User: The target is the SitI3 family protein from Nostocales, and the starting binder is an antibody Fv, with each chain numbered sequentially.
Target sequence: MALSYGLELETDLSPKQVLQILAQKLDLKWQQETLHGSGVMINSHIEDADDQLLFAEKFAYQPSVLVGFRVNPNQDFEQGMRTMIRSCMDLLTQIKGNAVLLFNYETLVFQRINHELIFNQEMCEPWIQAEMTNLNLPYKLQSLVSPFL
Starting design: VH: DVQLQESGPSLVKPSQTLSLTCSVTGDSKSIVEWSWIRKFPGNRLEYMGYVDDYGWTFYNPSLKSRISITRDTSKNQYYLDLNSVTTEDTATYYCANTLFYYWGQGTLVTVSA VL: DIVLTQSPATLSVTPGNSVSLSCRASQSAGLLLHWYQQKSHESPRLLIKAVSYRLSGIPSRFSGSGSGTDFTLSINSVETEDFGMYFCQQMKGALMTFGGGTKLEIK

Modelled complex:
Amino acid sequence: MALSYGLELETDLSPKQVLQILAQKLDLKWQQETLHGSGVMINSHIEDADDQLLFAEKFAYQPSVLVGFRVNPNQDFEQGMRTMIRSCMDLLTQIKGNAVLLFNYETLVFQRINHELIFNQEMCEPWIQAEMTNLNLPYKLQSLVSPFL
Amino acid sequence: DVQLQESGPSLVKPSQTLSLTCSVTGDSKSIVEWSWIRKFPGNRLEYMGYVDDYGWTFYNPSLKSRISITRDTSKNQYYLDLNSVTTEDTATYYCANTLFYYWGQGTLVTVSA
Amino acid sequence: DIVLTQSPATLSVTPGNSVSLSCRASQSAGLLLHWYQQKSHESPRLLIKAVSYRLSGIPSRFSGSGSGTDFTLSINSVETEDFGMYFCQQMKGALMTFGGGTKLEIK
Repeated sequence: MALSYGLELETDLSPKQVLQILAQKLDLKWQQETLHGSGVMINSHIEDADDQLLFAEKFAYQPSVLVGFRVNPNQDFEQGMRTMIRSCMDLLTQIKGNAVLLFNYETLVFQRINHELIFNQEMCEPWIQAEMTNLNLPYKLQSLVSPFL
Repeated sequence: DVQLQESGPSLVKPSQTLSLTCSVTGDSKSIVEWSWIRKFPGNRLEYMGYVDDYGWTFYNPSLKSRISITRDTSKNQYYLDLNSVTTEDTATYYCANTLFYYWGQGTLVTVSA
Repeated sequence: DIVLTQSPATLSVTPGNSVSLSCRASQSAGLLLHWYQQKSHESPRLLIKAVSYRLSGIPSRFSGSGSGTDFTLSINSVETEDFGMYFCQQMKGALMTFGGGTKLEIK
């Protein structure tokens, strides 16, 4: 199974600064340029210019930083998935620009456009809804089109 | 375009190791996970596992510790090793990218004394 | 593991008629339910991704629908080249699994 999630952030922060936000608030450990948690590995990169243009066309913003999550299917899978969602929400609380989370870079999980956080209804499992309730974060559920499919 | 092709023996004896190679040609820079799938007589498909660019593997629990999937990025090749085969391992073996947009043509491996 | 149950196992149809193939999941698959066609001596071919997203080059007579645990592949006005095996597949669980298949054959 491909268990990669990509968070496409609009921000003036560097990839390292974005990861430093996560390292301050979550039980994550540095290994070179990556963060490692139970069941998850997190990296970050400057967004590729071609992909910035694709997002401008499909979402009307240009992401500057890509945060990649690789979830381990063999060990601590459920904890890795929860850490991925919590990491996304922590970043969205501290970074105010537009953002999109894609599963395998093609299936839309959520978007925050113009400060409105919308989860794709068919991708928003009950455990995600429970996490959002525990974090006391407002969001909407709607069926969203995945424009890269 | 990406092209995948399986190669290896078509006949393997019981208790031996089945070893197959997936050779990838074309523009594969966007593909990060490489999978093996097999189709048994009777048309049942079974996902076997993958290897990714970070060196992580996933193996179907039904194959337990018999399976190994490895890569050689310098040759753009991916390998399946299945140990201690029995006649129940007779199948057509496919390599694919893990999102399944690209498949090899398949290779029939018969396990027989 | 998420078990996918396809029905019927065999579906006999006269070309020109429309059919529906069922896939039922033991747990919700969300959007992560895909459909494949496999003709004799060929590799599986991805038809529909994420329940309803038809791949480029797939005829419009193929469509997918469903949600949660119940999914359907529809073929409007079956053509002779459509006969073969059809598989559903899920990618939500840690182990990807396939349904047992439906054989579409000429009546």
Every structure here, and every effect on binding, comes from a prediction model and not from a laboratory measurement. Take the first variant: H:L99G in CDR-H3 with L:M91T in CDR-L3. What did the old residues touch, and how does the pair fare?

Advisor: In the starting design, H:Leu99 packs against the target's Asn104, while L:Met91 only grazes Met1, Ala2 and Asn104. With both mutations, the variant ranks far lower, and the starting design remains the best design so far. The model no longer places the complex with confidence, so no new contacts can be read. Both mutations remove hydrophobic bulk, which may contribute, but the pair can't be separated.

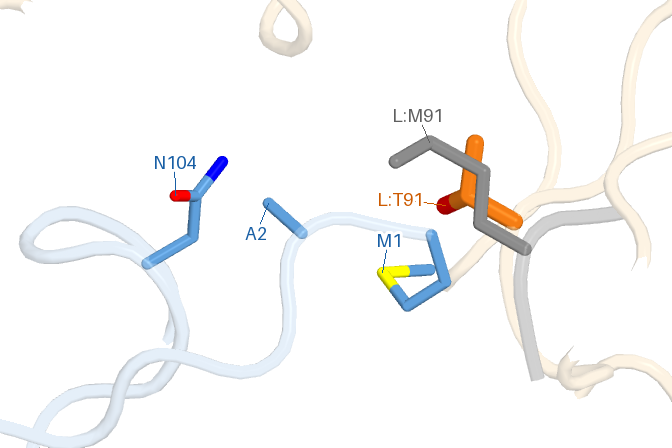
Close-up of L:M91T, with the old side chain in gray, the new one in orange and target residues Met1, Ala2 and Asn104 in blue. In every panel, a dashed line is a polar contact in that particular model; the description keeps to bonds found in a majority of the models.

User: Next, H:V32I in CDR-H1 is paired with H:T98G in CDR-H3. What happens?

Advisor: H:Val32 has no steady contact with the target, and H:Thr98 packs on Met1 and Ala2. The predicted binding is about level with the best design so far, which is kept. H:Ile32 lightly meets Ser4 and Arg70, H:Gly98 has no steady contact, and nearby H:Glu33 stops packing on Arg70. Glycine has no side chain to offer, so the level result suggests that the threonine's contacts count for little here, unless the isoleucine offsets their loss.

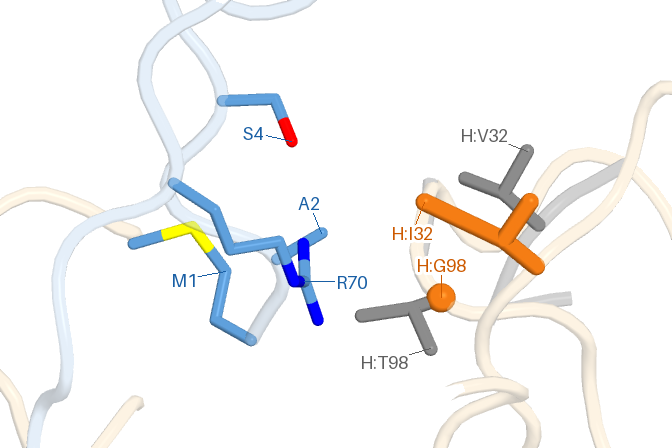
Close-up of H:T98G and H:V32I beside target residues Met1, Ala2, Ser4 and Arg70.

User: What about two light-chain mutations, L:L31T in CDR-L1 and L:M96V in CDR-L3?

Advisor: L:Leu31 packs on the target's Thr107, Glu122 and Met123, and L:Met96 packs on Met1. The variant is a far poorer predicted binder, so neither mutation is carried forward. Its pose is too uncertain for contacts to be compared. Threonine is more polar than leucine, and valine is smaller than methionine, so weaker hydrophobic packing is a plausible cause, though the predictions don't show which mutation matters more.

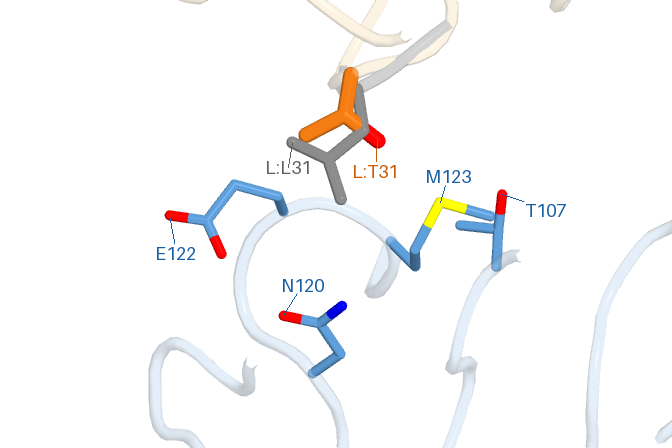
Close-up of L:L31T beside target residues Thr107, Asn120, Glu122 and Met123.

User: Now H:F58L in CDR-H2 comes with H:L99K in CDR-H3. Does the design tolerate them?

Advisor: H:Phe58 packs on Pro73 of the target, and H:Leu99 on Asn104. Together the mutations bring a large predicted loss, and the best design so far is unchanged. Once more the model settles on no reliable pose. Leucine lacks the aromatic ring of phenylalanine, and lysine puts a charge where a hydrophobic side chain was. Either could hurt, but the contacts can't say which does.

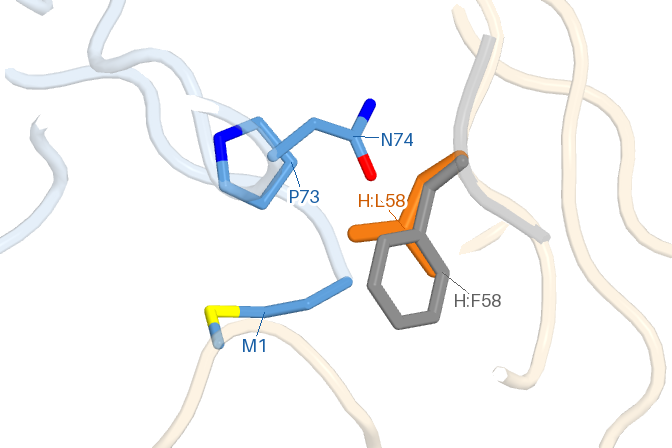
Close-up of H:F58L, laid onto the earlier design's pose, beside target residues Met1, Pro73 and Asn74.

User: H:E33F in CDR-H1 is next, together with L:M91G in CDR-L3. H:Glu33 looks busy, doesn't it?

Advisor: It is: it forms a salt bridge with Arg70, packs on Arg70 and Ala2, and hydrogen-bonds to the backbone of Ala2. L:Met91 has only its light contacts with Met1, Ala2 and Asn104. Even so, the variant is predicted to bind more tightly and becomes the best design so far, carrying both mutations. H:Phe33 packs on Ala2, Ser4 and Arg70, while L:Gly91 just reaches Met1. H:Asp53 gains a salt bridge with Arg70, which may make up for the lost glutamate charge. Elsewhere, H:Asp52 and H:Thr98 lose some packing, and L:Lys49 moves its packing from Leu149 to Phe148, where L:Ala50 also packs.

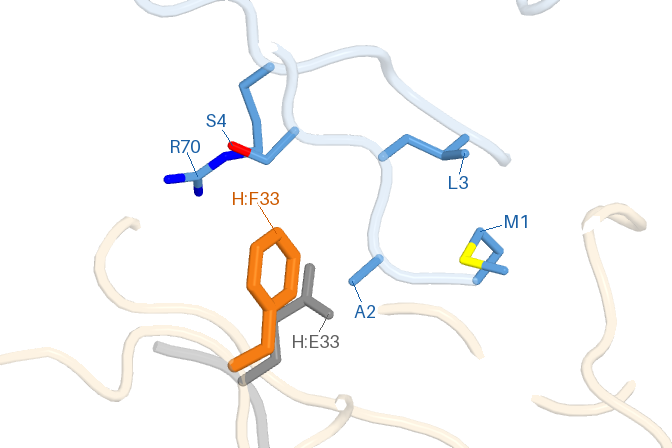
Close-up of H:E33F beside target residues Met1, Ala2, Leu3, Ser4 and Arg70.

User: From that design, L:Y53N in CDR-L2 and L:A94P in CDR-L3 are tried. What do they do?

Advisor: L:Tyr53 packs on the target's Phe148, and the backbone of L:Ala94 hydrogen-bonds with that of Met1. The modelled interaction gets stronger, so both mutations join the best design so far. L:Asn53 packs on Leu149, as L:Lys49 does again, and L:Pro94 packs on Pro73. The contacts with Phe148 disappear, as do the hydrogen bonds to Met1 from L:Ala94 and H:Tyr50. New nonpolar contact between the two prolines may help, but the shares of the two mutations are unknown.

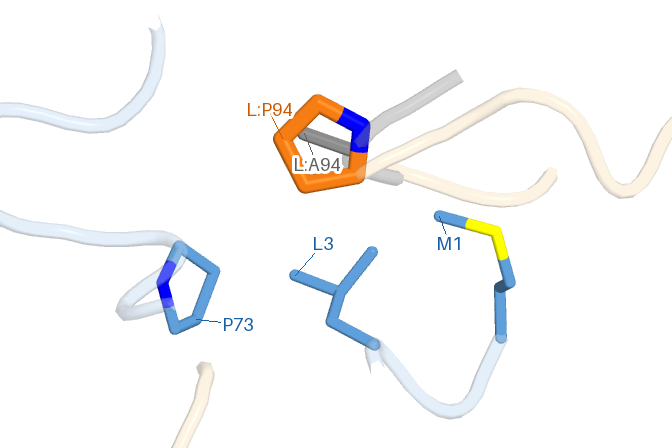
Close-up of L:A94P beside target residues Met1, Leu3 and Pro73.

User: H:Phe58 comes up again, this time as H:F58W, alongside L:L32A in CDR-L1. Is a larger ring useful?

Advisor: H:Phe58 packs on Pro73, and L:Leu32 on Phe103 and Met123. The variant ranks far lower, and both mutations are dropped. H:Trp58 still packs on Pro73, whereas L:Ala32 has no steady contact with the target. Alanine is probably too small to replace leucine's hydrophobic contacts, but tryptophan may carry part of the loss.

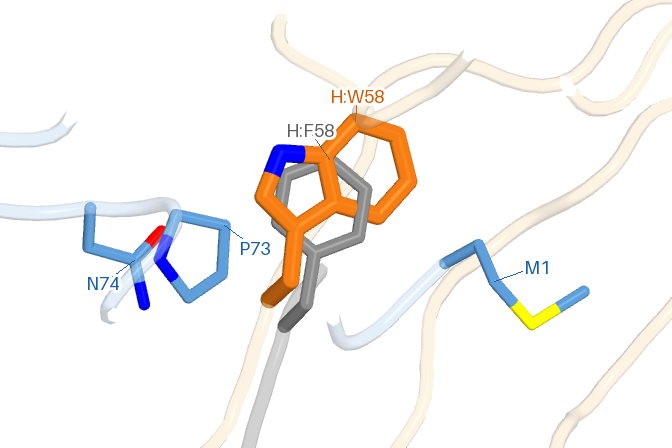
Close-up of H:F58W beside target residues Met1, Pro73 and Asn74.

User: And H:D53T in CDR-H2 with L:G93H in CDR-L3?

Advisor: H:Asp53 forms a salt bridge with the target's Arg70, and L:Gly93 lightly touches Met1. The predicted loss is large, so the best design so far stands. H:Thr53 has no steady contact, L:His93 touches Met1 no more than glycine did, and L:Leu31 stops packing on Met123. The likeliest reason is that threonine has no charge to pair with Arg70, though the histidine can't be cleared.

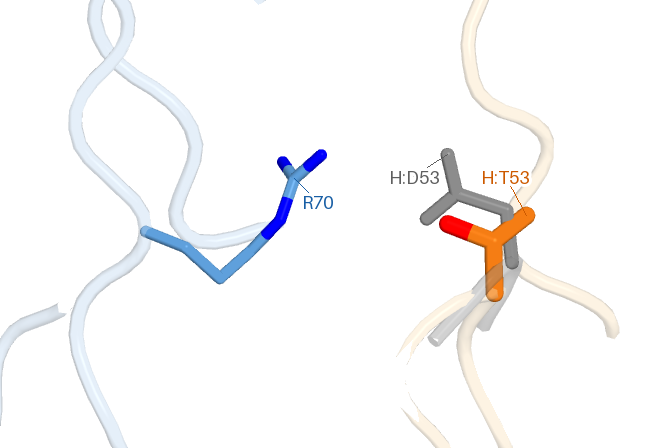
Close-up of H:D53T beside target residue Arg70.

User: H:Leu99 is now cut back to alanine, H:L99A, with L:A50V in CDR-L2. Better or worse?

Advisor: H:Leu99 packs on Asn104, and L:Ala50 lightly touches Leu149. This variant is predicted to bind more weakly, and neither mutation is kept. H:Ala99 only skims Asn104. L:Val50 does pack on Leu149, but L:Lys49 loses its own packing there. Alanine's smaller side chain may explain part of the drop, while the valine seems to trade one contact for another.

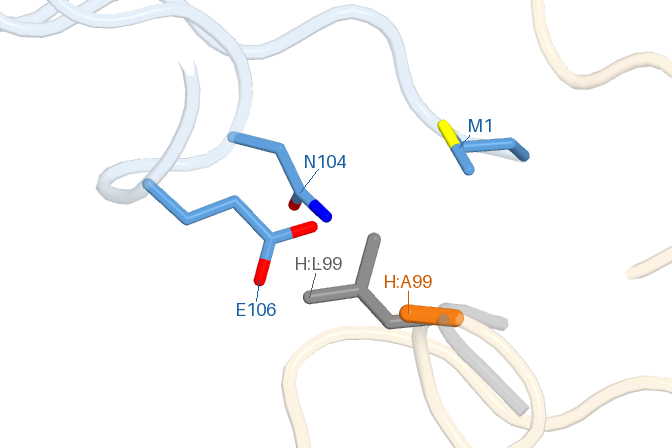
Close-up of H:L99A beside target residues Met1, Asn104 and Glu106.

User: What if two tyrosines go in, H:T57Y in CDR-H2 and H:T98Y in CDR-H3?

Advisor: The backbone of H:Thr57 hydrogen-bonds to Asn74, and H:Thr98 packs on Met1 and Ala2. The variant holds level with the best design so far and doesn't replace it. H:Tyr57 keeps the backbone hydrogen bond and adds packing on Asn74, H:Tyr98 packs on the same two residues as threonine, and H:Trp56 gains packing on Val71. More contact, then, brings no predicted gain, and the contacts don't show why.

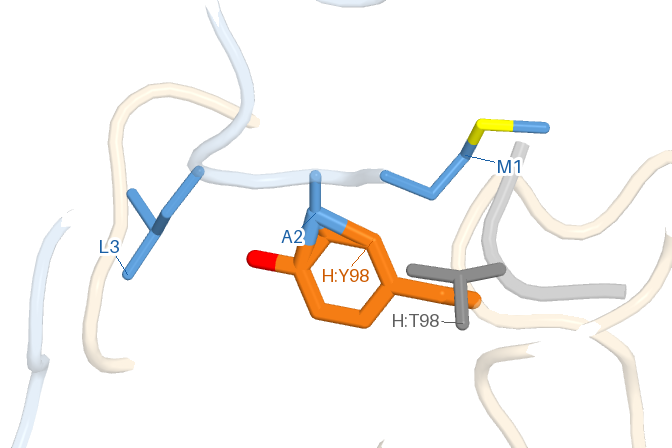
Close-up of H:T98Y beside target residues Met1, Ala2 and Leu3.

User: Then H:Y54T in CDR-H2 with L:L32F in CDR-L1?

Advisor: H:Tyr54 packs on Met41 and Arg70 and hydrogen-bonds to Asn43, while L:Leu32 packs on Phe103 and Met123. The pair makes a poorer predicted binder, so the best design so far keeps its tyrosine and leucine. H:Thr54 holds on only to Met41, and L:Phe32 packs on the same residues as leucine. The smaller threonine's lost contacts are the clearer suspect, but a poor fit of the phenylalanine isn't excluded.

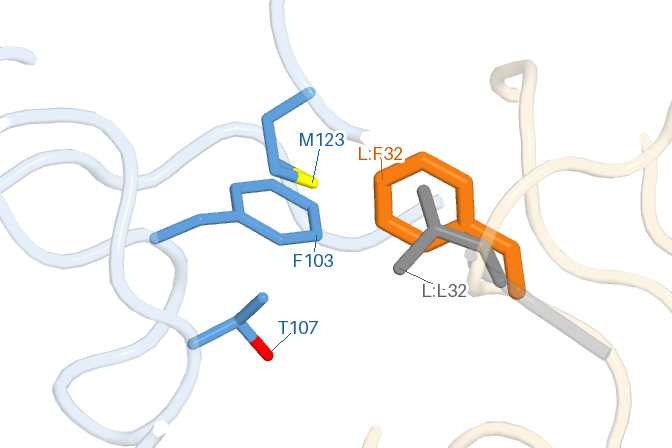
Close-up of L:L32F beside target residues Phe103, Thr107 and Met123.

User: H:Phe33 is changed back to an acid, but a shorter one: H:F33D, with H:T98G. Does that work?

Advisor: H:Phe33 packs on Ala2 and Arg70, and H:Thr98 on Met1 and Ala2. The variant ranks higher and becomes the best design so far, with both mutations carried forward. H:Asp33 packs on Met1 and Ala2 and hydrogen-bonds to the backbone of Ala2, while H:Gly98 merely brushes Met1. H:Tyr47 gains a hydrogen bond to the backbone of Met1, and H:Tyr50 gains packing on Pro73. These polar contacts with the start of the target chain may account for the gain, though the two mutations aren't separated.

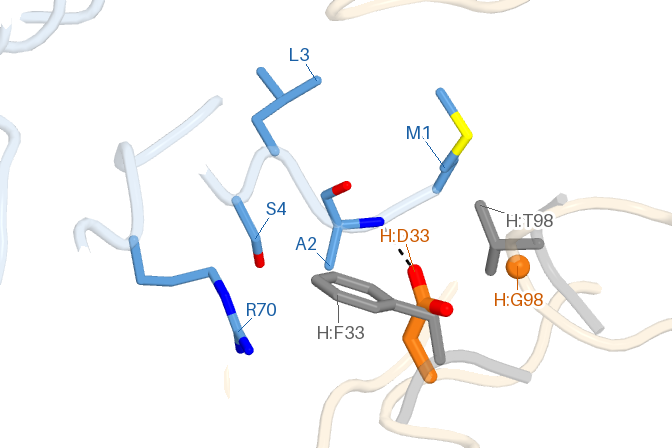
Close-up of H:F33D and H:T98G beside target residues Met1, Ala2, Leu3, Ser4 and Arg70.

User: On that design, how do H:V32I and H:L99G do together?

Advisor: H:Val32 lightly touches Arg70, and H:Leu99 packs on Met1 and Asn104. The predicted binding is about the same, so the best design so far stays put. H:Ile32 brushes Ser4 and Arg70, H:Gly99 only grazes Met1, and H:Tyr50 loses its packing on Pro73. Despite glycine's lack of a side chain, there is no clear predicted cost, and the contacts don't explain that.

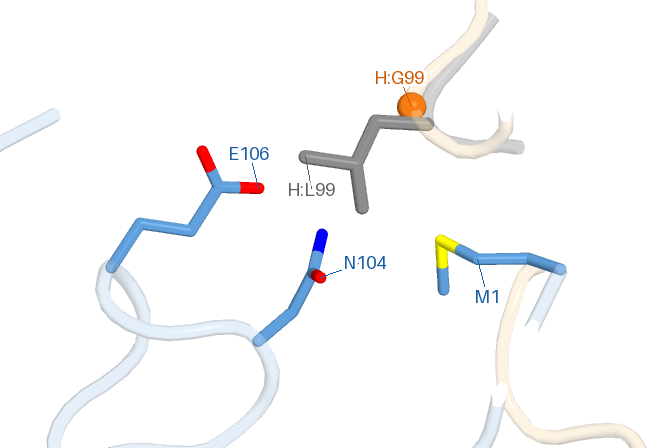
Close-up of H:L99G beside target residues Met1, Asn104 and Glu106.

User: H:D52E in CDR-H2 keeps the charge, while L:K92P in CDR-L3 removes one. What follows?

Advisor: H:Asp52 has a salt bridge with Arg70, and L:Lys92 has one with Glu125. The modelled interaction gets much weaker, and both mutations are rejected. H:Glu52 retains its salt bridge. L:Pro92 loses the one to Glu125 and packs on Met1, Leu3 and Phe103 instead. H:Asp53 also loses its salt bridge with Arg70, and H:Asp33 and H:Tyr50 stop packing on Ala2. Lost charge pairing probably outweighs the new nonpolar contact, with the blame unsettled between the mutations.

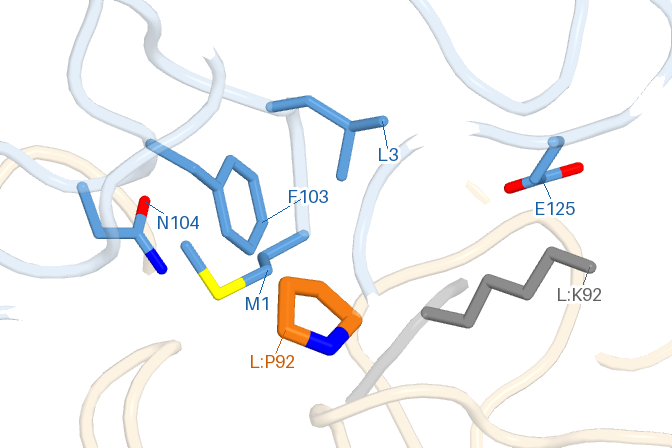
Close-up of L:K92P beside target residues Met1, Leu3, Phe103, Asn104 and Glu125.

User: And H:F58N in CDR-H2 with L:G30D in CDR-L1?

Advisor: H:Phe58 packs on Pro73, and L:Gly30 lightly touches Glu122. This is a predicted loss, and the best design so far is retained. H:Asn58 still packs on Pro73, but L:Asp30 lies against Glu125, placing two negative charges close together. H:Asp53 loses its salt bridge with Arg70, and H:Leu99 its packing on Met1, despite a new hydrogen bond from H:Asp33 to the backbone of Met1. Charge repulsion at Glu125 is a likely contributor, and the more polar asparagine may be another.

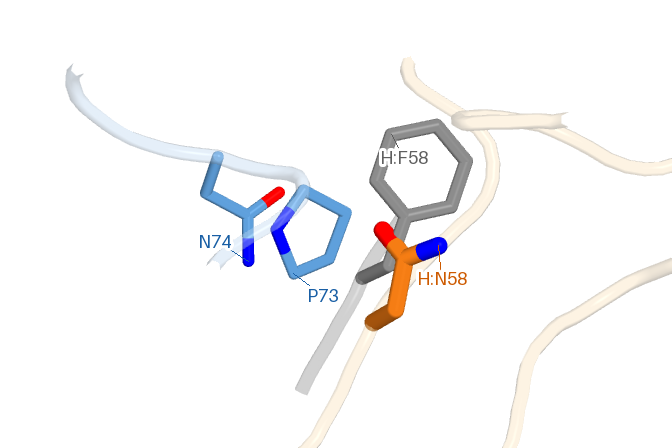
Close-up of H:F58N beside target residues Pro73 and Asn74.

User: Which design ends up as the best overall?

Advisor: It is the one carrying H:E33D, H:T98G, L:M91G, L:Y53N and L:A94P relative to the start, and it ranks far higher than the starting design in the predictions.
Final design: VH: DVQLQESGPSLVKPSQTLSLTCSVTGDSKSIVDWSWIRKFPGNRLEYMGYVDDYGWTFYNPSLKSRISITRDTSKNQYYLDLNSVTTEDTATYYCANGLFYYWGQGTLVTVSA VL: DIVLTQSPATLSVTPGNSVSLSCRASQSAGLLLHWYQQKSHESPRLLIKAVSNRLSGIPSRFSGSGSGTDFTLSINSVETEDFGMYFCQQGKGPLMTFGGGTKLEIK

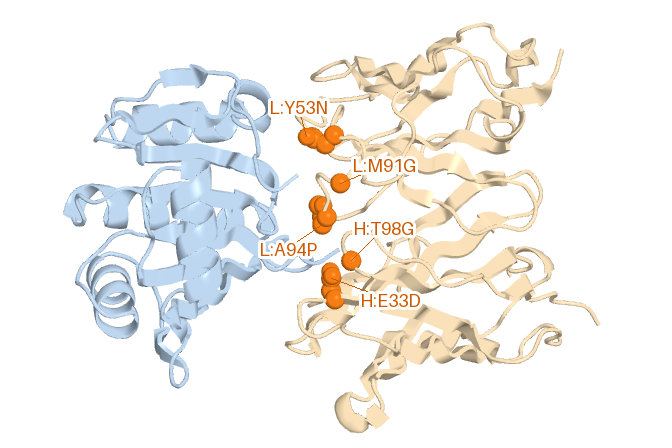
The whole final complex, with the target in pale blue, the binder in pale orange and the side chains that differ from the start as orange spheres.

User: So what does this target want from a binder?

Advisor: The predictions favor acids facing Arg70: H:Asp52 and H:Asp53 both pair with it, and variants that lose the H:Asp53 salt bridge rank lower. They favor a positive charge at L:92 to meet Glu125, and no added negative charge nearby. L:Lys49 makes a similar pairing with Glu106, but was never varied.

Hydrophobic side chains suit L:31, L:32 and L:96, which meet Met123, Phe103 and Met1. At L:32, both alanine and phenylalanine appear in weaker predicted binders, so leucine is the safer choice. Phenylalanine at H:58, against Pro73, outlasts leucine, tryptophan and asparagine, and tyrosine at H:54 outlasts threonine, though every one of those variants carried a second mutation.

Around Met1 and Ala2, bulk isn't the rule. H:98 accepts glycine or tyrosine without a clear predicted cost, and H:33 improves first with phenylalanine, then with aspartate, each time alongside another mutation. H:99 is ambiguous: glycine is level in one background but part of a large loss in another, and the alanine and lysine variants both rank lower. What to avoid, then, is losing charge pairs at Arg70 or Glu125, or trimming the hydrophobic contacts of the light chain.